# Mutations at the interface of a minibinder and a Rhodococcus helix-turn-helix protein

A tryptophan on a helix near the C-terminus is the landmark of this binding site, set among aliphatic and charged side chains. The target is a helix-turn-helix protein from Rhodococcus, and the binder is a three-helix protein of 73 residues. All structures and effects are computed rather than measured, and rest on how a predictive model rates the interface.

Target sequence: MKIESVVGESVRQARKSAGMRQEEFGAALEPLLGRAWSRQAVSTAEQGGRSFTAVELIAISKVLNTSVSDLFLLPPTVDSIELPTGESIEASRMFELSHGAYAAQDSDEQLDAAIAQLKAAIAHTAAVTASATASSESLDEAWAKLNALKVTKFLFKPTPARDEE

Starting binder sequence: SIREMIAERFEEKEELIERGDAKGLQELLFKALDEFEKFYKKMSERDIMLMMKLIRRAIIAFQHLMKEEKKKQ

The two are predicted to dock like this:
């Protein structure tokens, strides 16, 4: 499987989760790229039929409220990608390339509390039909708390200890 | 295996989104969060990020579908 297919499928799934049609998504790119994508251009990209430029990856990530690194996360059923030369990159190595090294330092108590808070926010959103905006804001906050506990983003990864005898 | 479990949840998420099943997404979210809490110490860093991606995408879809249901009132 080539990386363009992985990214394309990630884009398709993120778009569908957001409830956006291909034409609507293509139009949403215009303020960031200077030009909208046609529905056909979106379909081609989602099927892995073209390369992505760096600015396109940023614009797509911004519109779909995801990160560039998440677009490169190989699905759980994919063990490697194949480069145009025929060389393969294994999923563990691809994860290092896209996400960097992680150092998790959270306690079990903080994780359990964050999960409980997120479950409560989901249940509240499901029960409240008259104030969906307020419950959506609470759900976004609970998600952000859980996400912060388990992510050492590549910008904050620990510097490896080397040249230290 | 943990990877098989994660793959199943991704497939379930896609089916529920295709059907527009907000209640199903709520149930999936509770199941995925319970599994994450139960197994996170056995998960690789990749598995953790896959679970976080799954949960985030399901939340976004759930929020969208709940908003659509409000419009029908």

Each design is made from the working design, the best so far, and compared with it. Mutations always refer to the binder.

## F10I and R46Y

Consider F10I with R46Y: predicted affinity is lowered. Arg46 hydrogen-bonds to the target backbone at Leu74, Pro75 and Val78. Tyrosine adds contact with target Leu73 and Ala91 but loses the Val78 bond, while Ile10 meets target Pro76 as phenylalanine does. Arginine's spread of hydrogen-bond donors may suit this loop better, though neither mutation is tested alone.

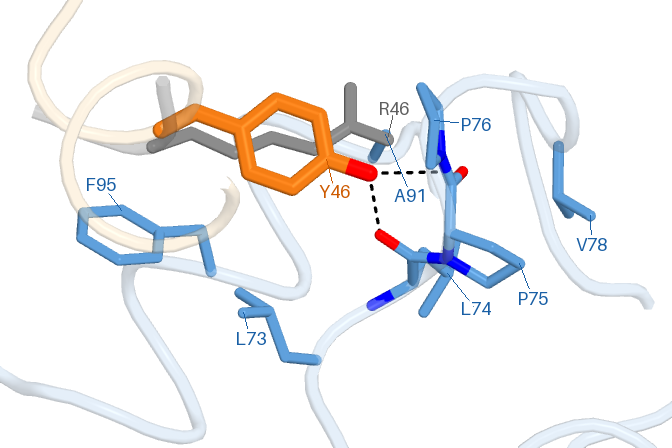
R46Y beside target Leu74, Pro75 and Val78, with the old side chain gray, the new one orange and target residues blue. These views use one predicted model apiece and draw its polar contacts as dashes; some don't hold up in repeat predictions, and the text doesn't count them.

## K41L, M52A and R57V

With K41L, M52A and R57V, predicted binding goes down sharply. Leu41 cannot keep the salt bridge to target Asp108. Met52 lies against target Trp143, Leu146 and Asn147, whereas alanine meets only Lys150. Val57 loses arginine's hydrogen bond to target Thr66 and merely grazes Gln13 and Ser17. Lost nonpolar contact and lost charge pairing may both contribute.

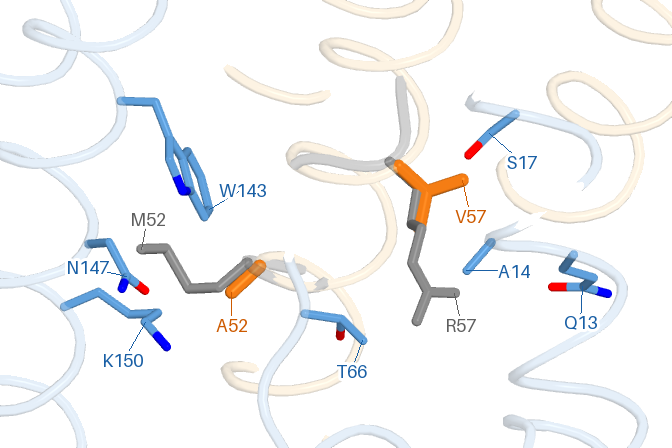
M52A and R57V with target Ser17, Thr66, Trp143 and Lys150.

## R3Y, E37W and L50V

Owing to R3Y, E37W and L50V, the modelled complex weakens greatly. Tyr3 trades a salt bridge with target Asp79 for a hydrogen bond to the Pro76 backbone. Trp37 removes a like-charge pairing with target Asp112 and spreads along that helix, while Val50 keeps leucine's partners. Binder Arg57 also leaves target Ala14, Ser17 and Thr66, suggesting that the fit is disturbed beyond the mutated positions.

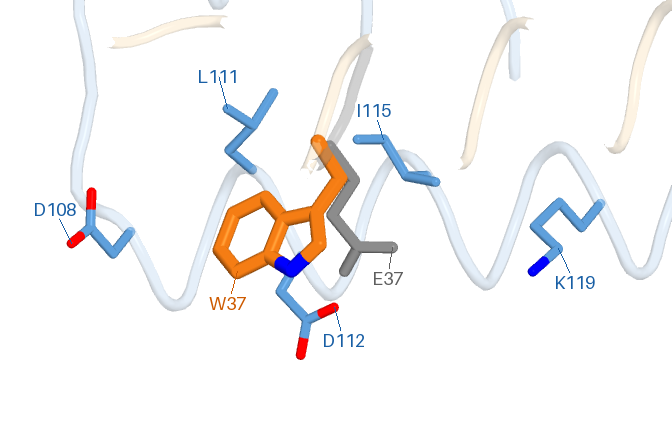
E37W with target Asp108, Leu111, Asp112 and Ile115.

## I17D and E45N

Consider I17D with E45N: computed affinity falls. Ile17 rests on target Lys16 and Ser17, but aspartate only brushes Ser17, plausibly because it offers little nonpolar surface. Asn45 keeps target Phe95 and exchanges Tyr102 for Phe156 and the Lys157 backbone. Either change could carry the cost.

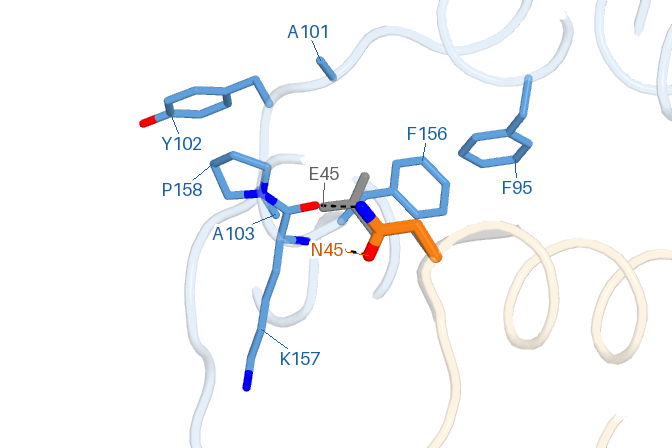
E45N with target Phe95, Tyr102, Phe156 and Lys157.

## R56M and K70Y

With R56M and K70Y, predicted binding stays about level, and the working design stands. Met56 gives up the salt bridge to target Asp140 but still lies against Trp143. Tyr70 moves from target Ala130 to Thr129 and Ala132. The bridge seems dispensable, although a new one between binder Arg57 and target Asp70 may compensate.

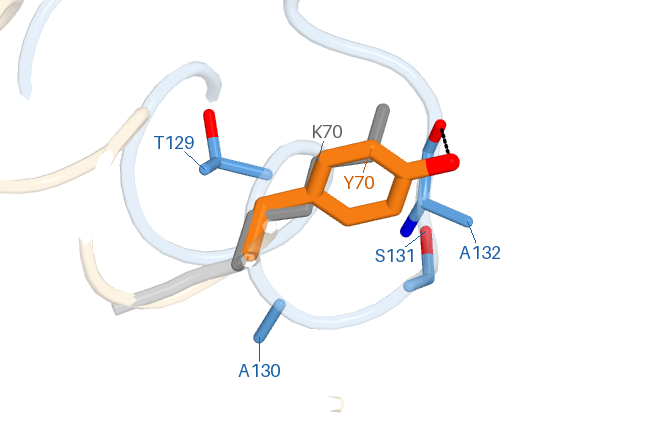
K70Y with target Thr129, Ala130 and Ala132.

## E14R and M52F

Owing to E14R and M52F, the complex is predicted to weaken. Arg14 still touches target Gln13 but brings a positive charge near target Arg12. Phe52 keeps target Trp143 and Leu146 and swaps Asn147 for Lys150 and Phe154. Charge repulsion, or a rigid ring in place of flexible methionine, may outweigh the added contact.

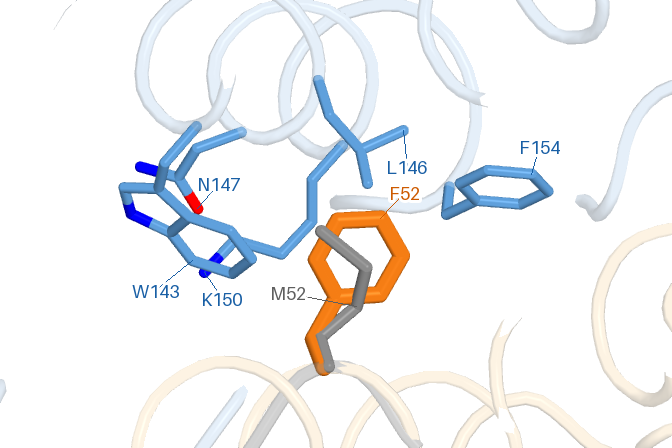
M52F with target Trp143, Leu146, Lys150 and Phe154.

## F30S, M49E and R56A

Consider F30S, M49E and R56A: expected affinity is neither clearly raised nor lowered, and none is kept. Ser30 loses phenylalanine's contacts with target Lys119, Ile122 and Ala123. Glu49 retains target Phe95 and His99 and adds Leu73, while Ala56 touches target Trp143 without bridging to Asp140. The contacts do not readily explain why losing the ring is tolerated.

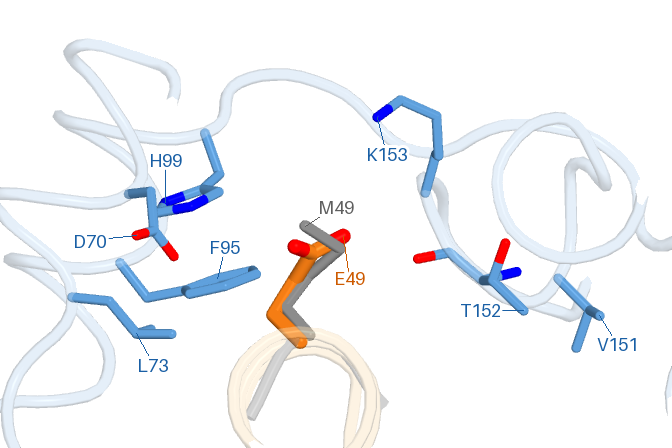
M49E with target Leu73, Phe95 and His99.

## Y40R and M49L

With Y40R and M49L, computed binding stays roughly where it is, as does the working design. Arg40 replaces tyrosine's hydrogen bond to target Asp108 with salt bridges to Asp108 and Asp112, keeping Leu111. Leu49 meets target Phe95 and His99, like methionine. The bridges may gain little because charged groups must shed water to pair.

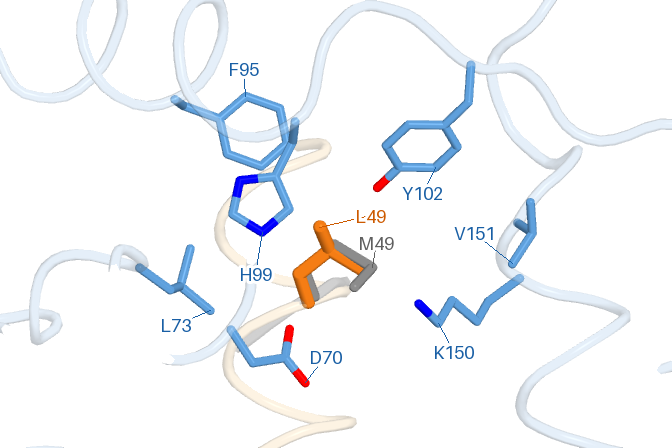
M49L with target Phe95 and His99.

## I6Y, I60D and H64L

Owing to I6Y, I60D and H64L, the modelled complex becomes much weaker. Ile60 covers target Ser17 and Ala18, but aspartate keeps only Ser17. Leu64 skims target Ala18 and Gly19, whereas histidine sits against Gly19. Tyr6 stays on target Pro76, yet binder Ala7 and Phe10 lose it. A poorly solvated charge at 60 and crowding at the proline are both plausible causes.

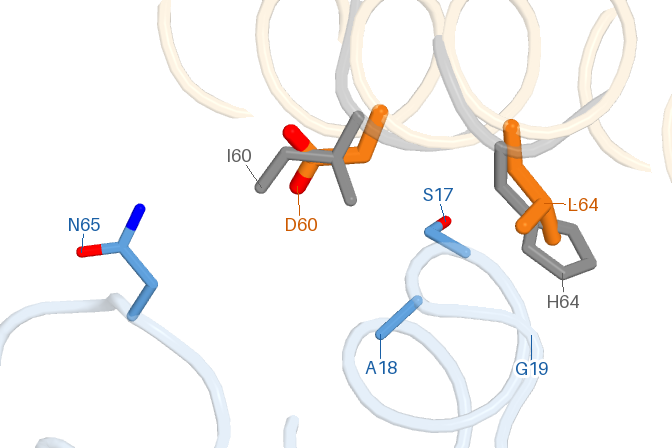
I60D and H64L with target Ser17, Ala18 and Gly19.

## R3Y, E14L and K41R

Consider R3Y, E14L and K41R: predicted affinity is greatly lowered. In the working design, Arg3 and Lys41 pair with target Asp79 and Asp108, and Glu14 touches target Gln13. The variant cannot be placed reliably, so its contacts are unknown. R3Y again accompanies a large drop, which casts suspicion on it without isolating it.

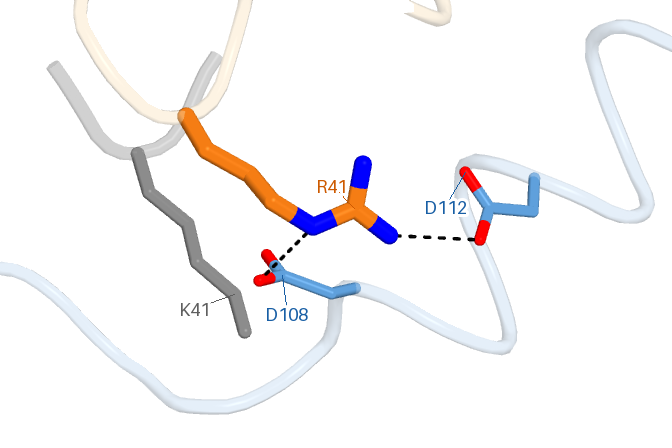
K41R with target Asp108 and Asp112.

## F36M and I48P

With F36M and I48P, predicted binding goes down steeply. Phe36 only grazes target Leu111, Ile115 and Leu146, and Ile48 has no persistent partner on the target. The variant's placement is too uncertain to read. Proline inside a helix removes a backbone hydrogen bond, so distortion of the binder's third helix is a reasonable inference.

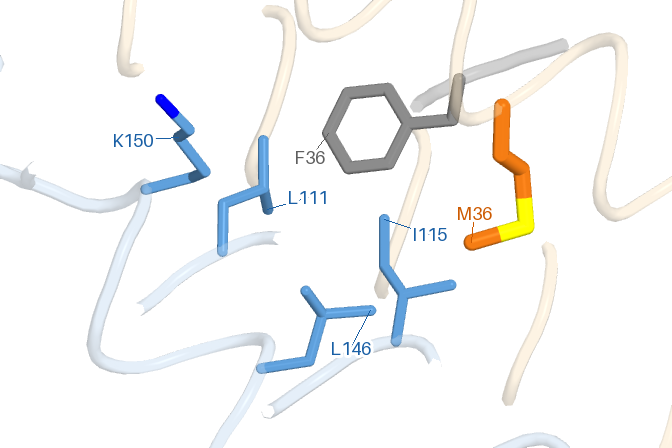
F36M, laid onto the working design's pose, with target Leu111, Ile115 and Leu146.

## R46E and R56K

Owing to R46E and R56K, the computed complex weakens. Glu46 keeps target Phe95 but loses the hydrogen bonds to the Leu74, Pro75 and Val78 backbone, as a carboxylate has no donors to offer. Lys56 stays on target Trp143 and trades Asp140 for Asn65. Since earlier designs tolerate replacing Arg56, position 46 is the likelier cause.

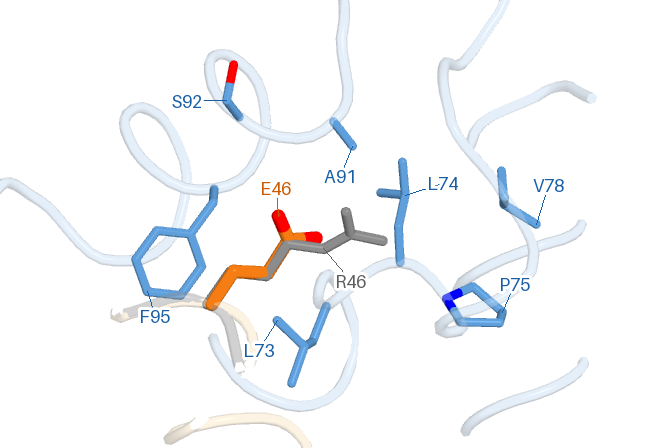
R46E with target Leu74, Pro75, Val78 and Phe95.

## E45P and K70R

Consider E45P with K70R: predicted affinity is raised, and both enter the working design. Pro45 keeps target Phe95 and gives up glutamate's contacts with Tyr102, while Arg70 shifts from target Ala130 to Thr129. Binder Tyr40 and Arg46 gain target Phe154 and Ala91, respectively. Position 45 lies at the start of the third helix, where proline can steady the backbone rather than break it. That may explain the gain, although K70R could share the credit.

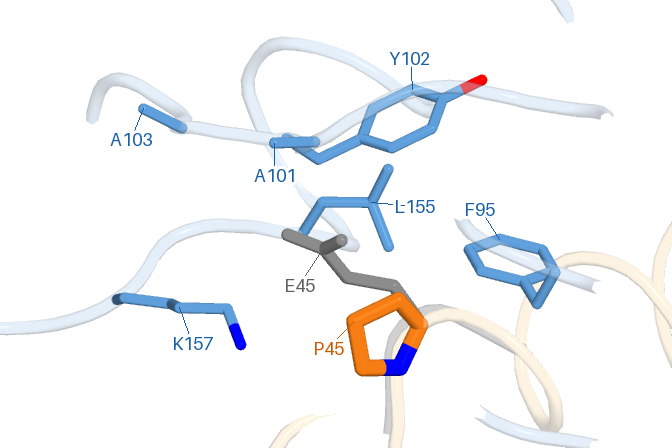
E45P with target Phe95 and Tyr102.

## M49A, R56K and R57L

With M49A, R56K and R57L, computed binding goes up, and all three are carried forward. Ala49 keeps target Leu73 and Phe95, releases His99, Tyr102 and Lys150, and gains Phe154, which now also meets binder Pro45. Lys56 remains on target Trp143 without the Asp140 salt bridge. Leu57 drops the bridge that Arg57 now makes to target Asp70, but keeps Ala14 and Ser17, and its backbone hydrogen-bonds to Ser17. The small alanine may make room for the target's ring, and leucine may reach a surface that valine is too short to cover.

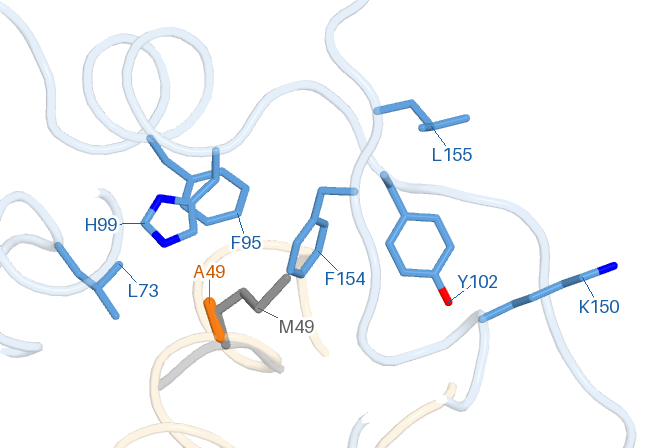
M49A with target Leu73, Phe95, His99 and Phe154.

## E14D, E37Q and M52F

Owing to E14D, E37Q and M52F, the complex is expected to weaken. Glu14 forms a salt bridge with target Arg12 in the working design, and the shorter aspartate loses it. Gln37 turns the like-charge pairing with target Asp112 into a hydrogen bond. Phe52 stays on target Trp143 but exchanges Thr152 for Lys150, and binder Pro45 loses target Phe154. The lost bridge or the bulkier ring may outweigh any relief at 37.

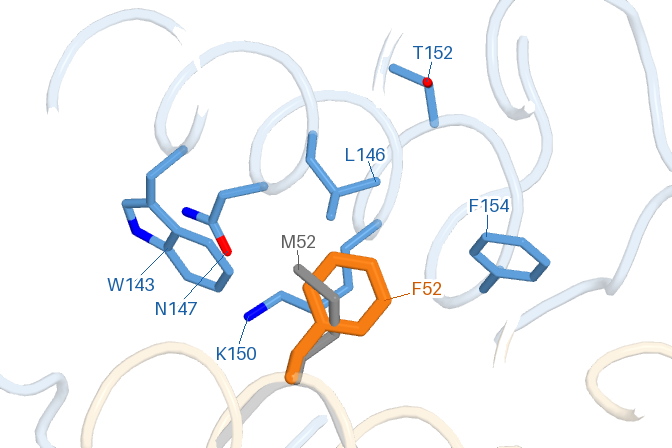
M52F with target Trp143, Leu146, Lys150 and Thr152.

## F10Q and A61L

Consider F10Q with A61L: modelled affinity is lowered. Gln10 still meets target Pro76, and Leu61 preserves alanine's contact and backbone hydrogen bond with target Ser17. The direct contacts therefore explain little. However, binder Ile6 loses target Pro76 and binder Ile17 loses target Ser17, suggesting that the first helix sits less snugly.

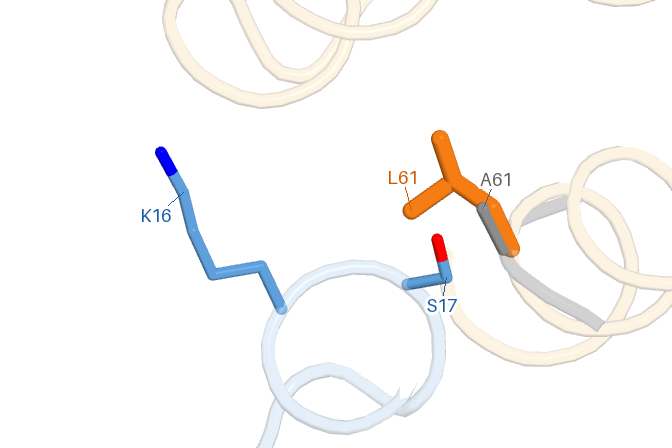
A61L with target Lys16 and Ser17.

## I60T and H64R

With I60T and H64R, predicted binding stays about the same, and neither is adopted. Thr60 covers target Ser17 and Ala18 as isoleucine does, perhaps because it is also uncharged and beta-branched. Arg64 keeps target Gly19, adds Ala18 and hydrogen-bonds to the Lys16 and Ser17 backbone, with no evident net benefit.

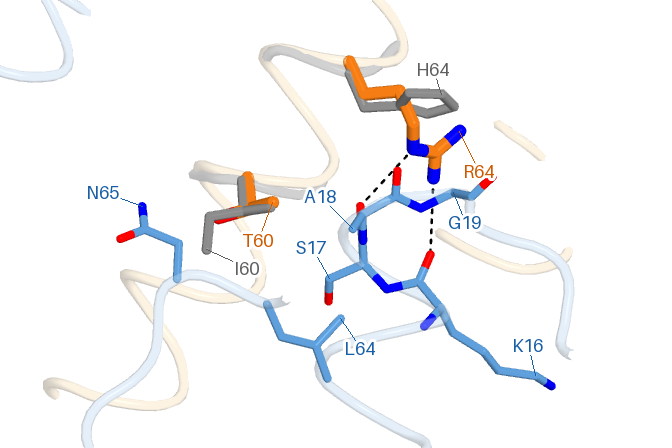
H64R and I60T with target Lys16, Ser17, Ala18 and Gly19.

## The design with E45P, M49A, R56K, R57L and K70R

The best design overall carries these five mutations, all in the third helix, and is predicted to bind far better than the starting sequence.

Final binder sequence: SIREMIAERFEEKEELIERGDAKGLQELLFKALDEFEKFYKKMSPRDIALMMKLIKLAIIAFQHLMKEERKKQ

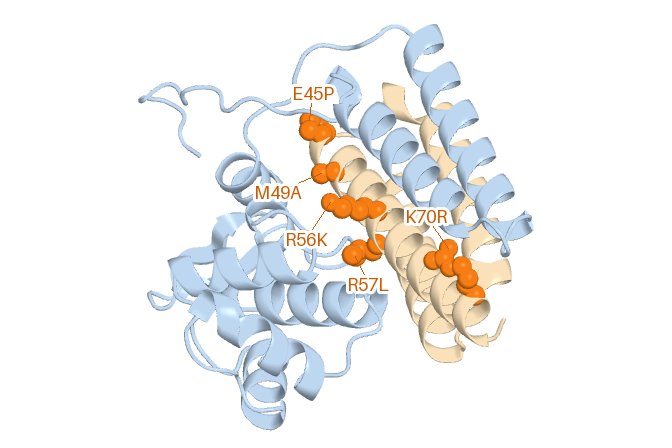
The final complex, with the target pale blue, the binder pale orange and the mutated side chains as orange spheres.

## What this target wants from a binder

The predictions favor an interface carried by the binder's third helix, although mutations come in groups and each positional preference is an inference. Arginine is favored at 46, donating hydrogen bonds to the target's Leu74–Val78 loop, and flexible methionine at 52, joining binder Ile55 and Ile59 around target Trp143. Proline at 45 and alanine at 49 suit target Phe95 and Phe154. Near target Ser17, the predictions favor leucine at 57, an uncharged branched residue at 60 and a small one at 61. Positions 49, 56 and 70 accept varied chemistry.

On the other helices, the predictions favor keeping Ile6 and Phe10 against target Pro76, Glu14 opposite target Arg12, and Lys41 opposite target Asp108. They disfavor designs with proline inside the third helix, tyrosine or glutamate at 46, alanine or phenylalanine at 52, aspartate at 17 or 60, or large aromatics at 3 or 37. Extra salt bridges and hydrogen bonds do not reliably improve predicted binding, and the fit of each side chain appears to matter at least as much.